# Recognition of Gloeobacter Gll3358 by a helical minibinder

The starting design was a 91-residue minibinder set against the Gll3358 protein of Gloeobacter.

Target sequence: MENSADRPDAGRGLCGLKIRGFVEIIERLLDKEAPQPDGEGRRVYEGKPYRVEKGQDQLKVWSQGRLVLELAGDELRTSHLTPRDLLEIGRIEARLKREQ

Starting binder: SLEERRAERLVERLIRPVIEAQENPEAVDEALRLGEEVATSPEARKVLASLLRKYQPYLTFASYEFIAYQVRAYSGDEELAQQIMEIAAQQ

The binder's fourth helix laid Phe61 against target Gly21, Phe66 against target Pro83, Leu86 and Leu87, and Tyr69 against target Leu17 and Pro83. From its second helix, Val28 and Leu32 also covered target Leu87. Binder Glu23 and Asp29 formed salt bridges with target Arg98 and Arg84, respectively, and the backbone of binder Phe61 and Ala62 hydrogen-bonded to target Glu93.

All structures and effects were computed by comparing predicted interfaces, and none was measured. Every mutation was made in the binder, on the running best.

## Variant 1

Ala21 to Ser, Tyr69 to His and Gln70 to Glu together ranked better than the start and became the running best. Ser21 kept the backbone hydrogen bond to target Arg91. The smaller ring of His69 stayed on target Pro83 but exchanged Leu17 for Leu14, while Glu70 settled against Pro83, which glutamine had only grazed. No single mutation could be credited.

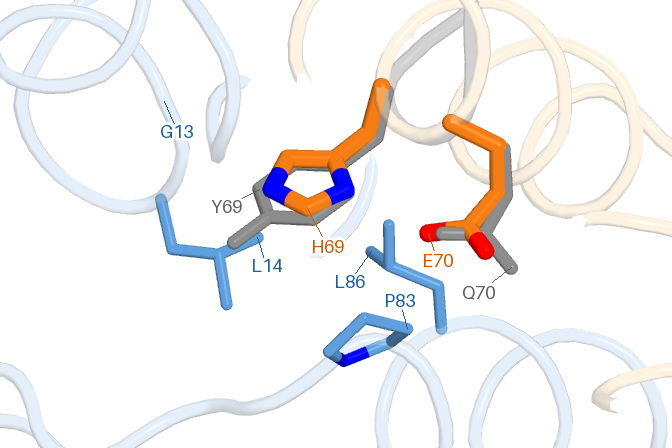
Tyr69 to His and Gln70 to Glu near target Leu14 and Pro83, with the old binder laid onto the new pose (old side chains gray, new orange, target blue). Only one of the repeated predictions is pictured each time, with dashes for its possible hydrogen bonds; the text follows the consensus of the predictions, so the two can differ.

## Variant 2

Leu32 to Arg, Phe66 to His and Glu78 to Arg underperformed badly in silico and were discarded. The variant could not be placed reliably. Leu32 and Phe66 had shared target Pro83 and Leu87, so polar replacements plausibly spoiled a nonpolar patch. Glu78 had lacked a steady partner.

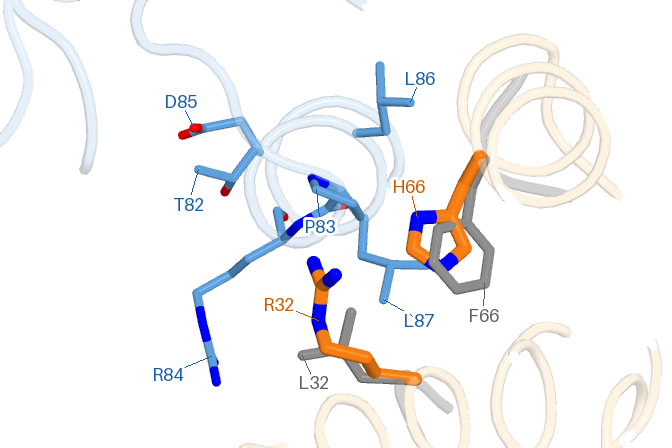
Phe66 to His and Leu32 to Arg near target Pro83, Arg84 and Leu87, with the variant laid onto the earlier pose.

## Variant 3

Phe66 to Met, Arg72 to Met and Glu78 to Leu brought a large predicted loss and were dropped. Again no dependable pose emerged. Removing Arg72 should have eased repulsion from target Lys18, but losing the ring of Phe66 may have cost more.

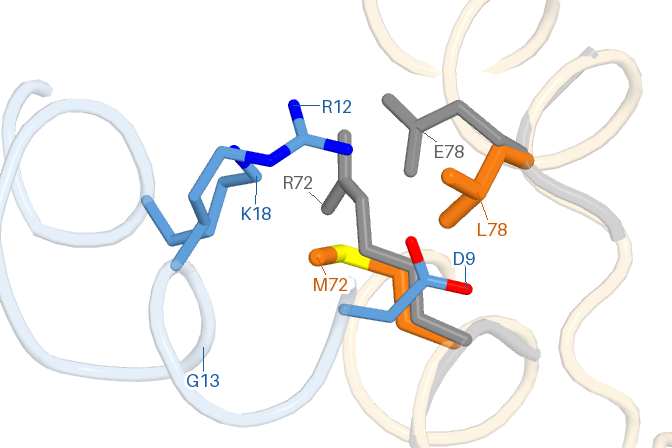
Arg72 to Met and Glu78 to Leu near target Arg12 and Lys18, with the variant laid onto the earlier pose.

## Variant 4

With Glu65 to Met, computed binding went up, giving a new running best. Glutamate had rested on target Leu86; in a shifted pose, methionine lay against target Lys18 and Phe22. Binder Phe61 also reached Phe22, and binder His69 reached Leu86. A flexible, uncharged side chain probably suited these greasy surroundings better than a carboxylate, which is costly to strip of water.

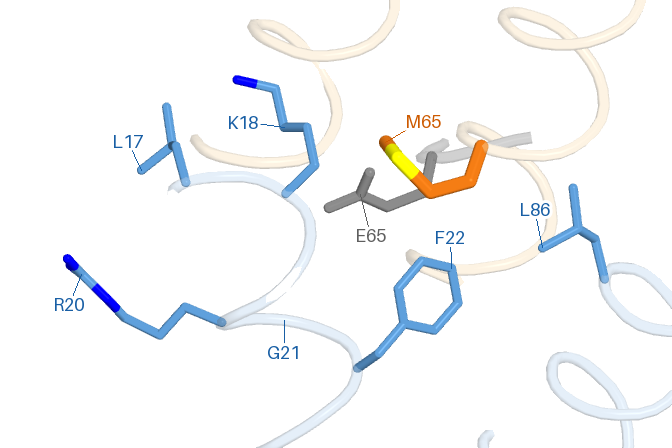
Glu65 to Met among target Lys18, Phe22 and Leu86.

## Variant 5

Phe61 to Ala with Phe66 to Ala ranked far worse and was not kept. Ala61 retained the backbone bond to target Glu93 but lost the packing against Lys18, Gly21 and Phe22. Ala66 still touched the same target residues, though a methyl group presumably buried much less surface than a ring.

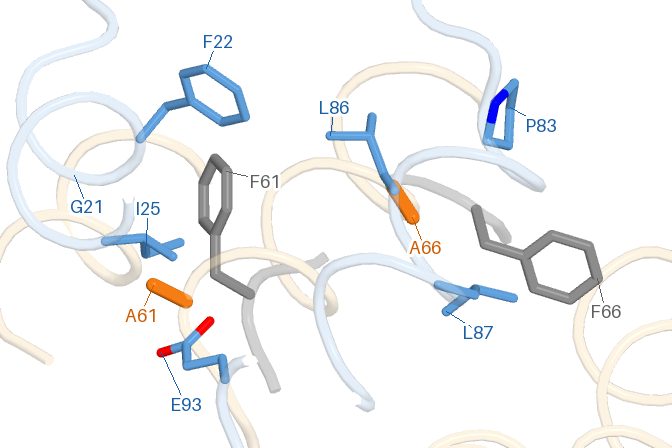
Phe61 to Ala and Phe66 to Ala, with target Phe22, Pro83, Leu86 and Leu87.

## Variant 6

Phe61 to Arg was expected to be a weaker binder, so the running best stood. Arginine formed a salt bridge with target Glu24 but gave up the ring's packing and the backbone bond to target Glu93. Binder Met65 also left target Phe22. An ion pair was apparently poor compensation for nonpolar contact here.

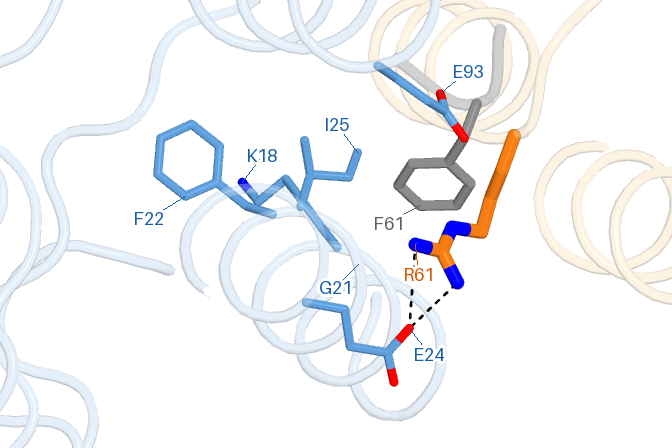
Phe61 to Arg near target Phe22, Glu24 and Glu93.

## Variant 7

Phe66 to Ile sent computed binding sharply down and was rejected. Isoleucine held target Leu86 but lost Pro83 and Leu87, and binder Val28 and Leu32 came away from target Arg84. Hydrophobicity alone seemed insufficient: the shorter, β-branched side chain probably could not span the patch.

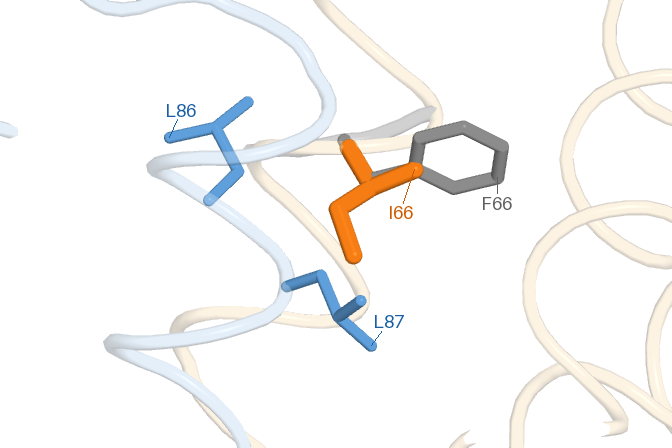
Phe66 to Ile beside target Leu86 and Leu87, with the old binder laid onto the new pose.

## Variant 8

Phe66 to Leu ranked worse and was set aside. Leucine preserved contact with target Pro83, Leu86 and Leu87, although binder His69 lost Leu86. The penalty was milder than with isoleucine, suggesting that leucine mimicked the ring's reach better without matching its broad, flat face.

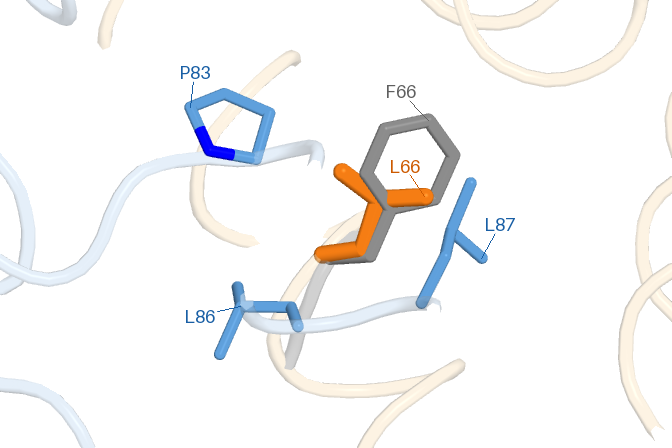
Phe66 to Leu beside target Pro83, Leu86 and Leu87, with the old binder laid onto the new pose.

## Variant 9

Leu32 to Arg, Met85 to Phe and Glu86 to Asp produced a large predicted loss and went no further. Arg32 abandoned target Pro83 and Leu87 and put its positive charge beside target Arg84. Phe85 packed against target Lys18 as methionine had, but the shorter Asp86 lost the salt bridge to that lysine. Either electrostatic change could have contributed.

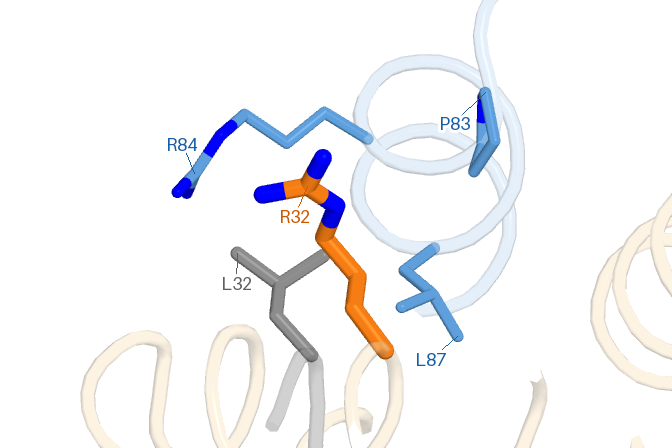
Leu32 to Arg near target Pro83, Arg84 and Leu87.

## Variant 10

Val28 to Tyr with Leu32 to Tyr ranked about level with the running best, which was retained. Tyr32 kept leucine's partners, and Tyr28 added hydrogen bonds to target Glu88 and Arg91. Binder Asp29, however, lost its salt bridge to target Arg84. This region seemed to have room for rings, with gains and losses roughly cancelling.

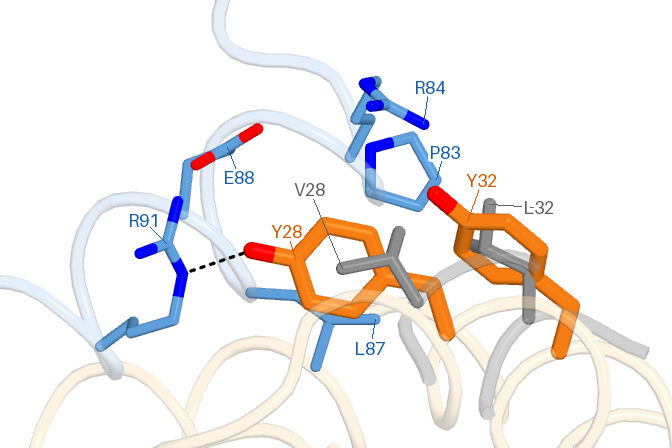
Val28 to Tyr and Leu32 to Tyr along target Arg84, Leu87, Glu88 and Arg91.

## Variant 11

Gln22 to Glu with Gln82 to Arg outperformed the running best in silico and replaced it. Glu22 packed against target Ala94, which glutamine had only brushed, while Arg82, at a position formerly without a steady partner, skimmed target Leu17. Binder Met65 gained target Ile19, and binder Ala81 gained Leu17. An acid may have suited the nearby target Arg91 and Arg98, but these modest contacts did not clearly explain the gain.

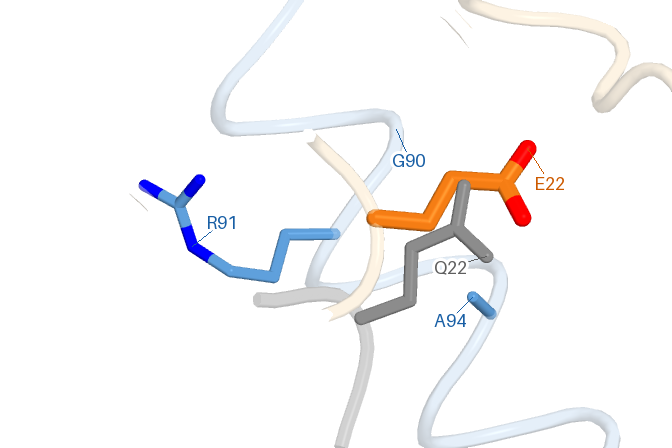
Gln22 to Glu near target Gly90, Arg91 and Ala94.

## Variant 12

Arg72 to Glu with Ala73 to Ser ranked far worse and was discarded. Arg72, although close to the like charge of target Arg12, had hydrogen-bonded to the backbone of target Gly13 and Cys15. Glutamate, unable to donate such bonds, paired with target Lys18 instead, and Ser73 found no steady partner. The pose shifted and binder Phe61 lost target Ile19, Phe22 and Ile25, which probably outweighed the new salt bridge.

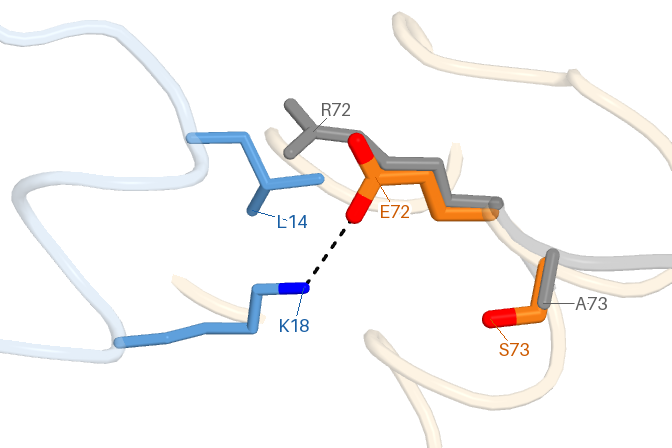
Arg72 to Glu and Ala73 to Ser, with target Leu14 and Lys18 and the old binder laid onto the new pose.

## Variant 13

For Ser21 to Trp with Ala73 to Trp, computed binding fell steeply, and neither was kept. Trp21 leaned on target Arg91 in place of the backbone hydrogen bond, while Trp73 hardly reached the target. Binder Pro25 lost Arg91, and the salt bridge to target Arg98 passed from binder Glu23 to Glu22. The added bulk may have unsettled this edge.

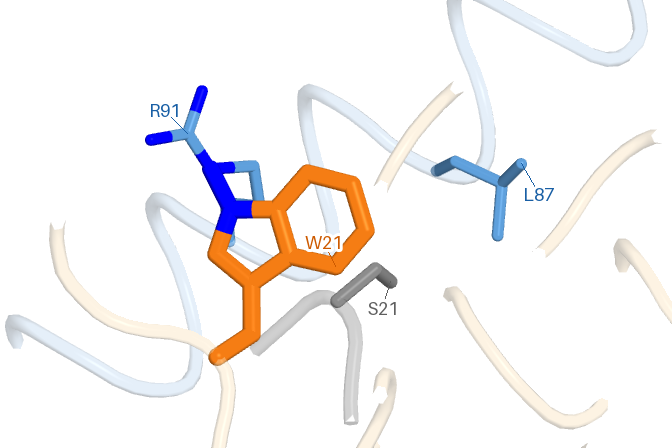
Ser21 to Trp near target Leu87 and Arg91.

## Variant 14

Glu22 to Ala with Val28 to Pro was expected to be a much weaker binder and was dropped. Packing against target Ala94 and Arg84, respectively, dwindled to glancing contact. Proline, lacking an amide hydrogen, may also have distorted the binder's second helix, where Pro25 lost target Arg91 and Leu32 lost target Arg84.

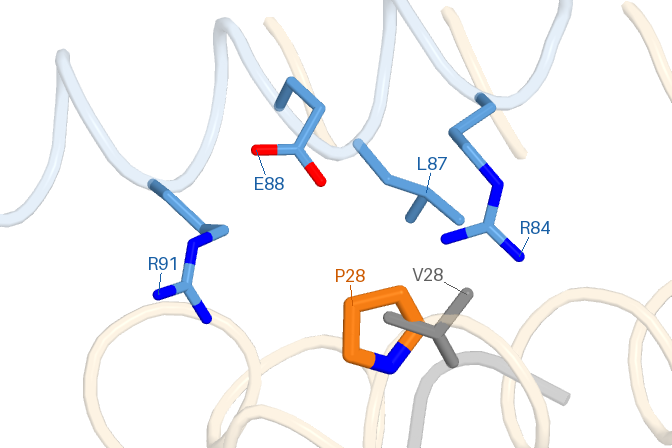
Val28 to Pro near target Arg84, Leu87 and Arg91.

## Variant 15

Glu22 to Lys with Phe61 to Glu underperformed by a wide margin in silico, leaving the running best unchanged. Lys22 made only faint contact near target Arg91 and Ala94. Glu61 surrendered the ring's packing and sat near the acidic target Glu24 and Glu93. In the shifted pose, binder Met65 lost target Leu14, Ile19 and Phe22. Repulsion probably compounded the loss of nonpolar contact.

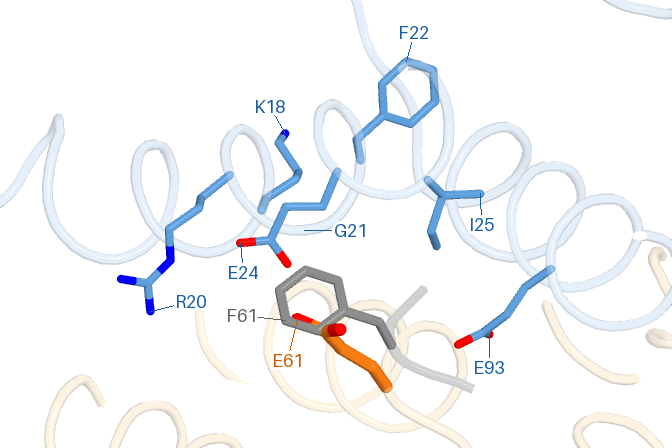
Phe61 to Glu near target Phe22, Glu24 and Glu93.

## Variant 16

Glu22 to Gln, Met65 to Glu and His69 to Tyr ranked far worse and were not adopted. All restored starting residues. Gln22 loosened from target Ala94, while Tyr69 kept most of histidine's partners. Glu65 hydrogen-bonded to the backbone of target Gly21 but lost Leu14, Ile19 and Phe22, and binder Phe61 lost much of its packing. This was consistent with the earlier, isolated benefit of methionine.

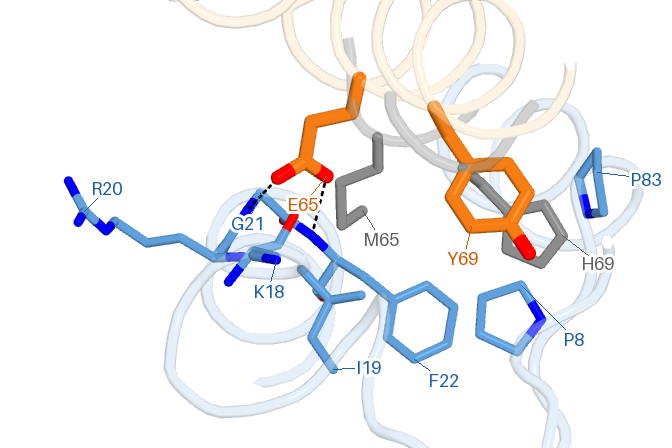
Met65 to Glu and His69 to Tyr near target Ile19, Gly21, Phe22 and Pro83.

## What the target wants from a binder

The best design overall was variant 11, carrying Ser21, Glu22, Met65, His69, Glu70 and Arg82. It ranked far better than the start, with a confidently predicted interface.

Final binder: SLEERRAERLVERLIRPVIESEENPEAVDEALRLGEEVATSPEARKVLASLLRKYQPYLTFASYMFIAHEVRAYSGDEELARQIMEIAAQQ

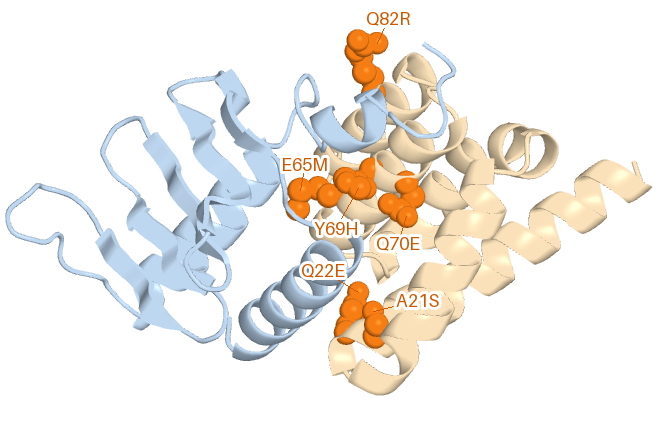
The final complex, with the target pale blue, the binder pale orange and side chains that differ from the start as orange spheres.

The predictions favored a nonpolar core on the binder's fourth helix: Phe61 against target Ile19, Gly21, Phe22 and Ile25; Met65 against target Leu14, Ile19, Phe22 and Leu86; and Phe66 against target Pro83 and Leu87. Single mutations supported each of these choices. Beside this core, binder position 32 accommodated leucine or tyrosine.

On less direct evidence, the predictions favored a polar rim, with binder acids at 22, 23 and 29 near the target's arginines, a small residue at 21, and Arg72 donating hydrogen bonds to the target's loop backbone.

They disfavored charge at binder positions 61 and 65 and smaller or aliphatic replacements for Phe66. Variants with arginine at 32, proline at 28 or tryptophan at 21 and 73 also fared poorly, though always in combination. New salt bridges did not rescue variants that gave up core packing.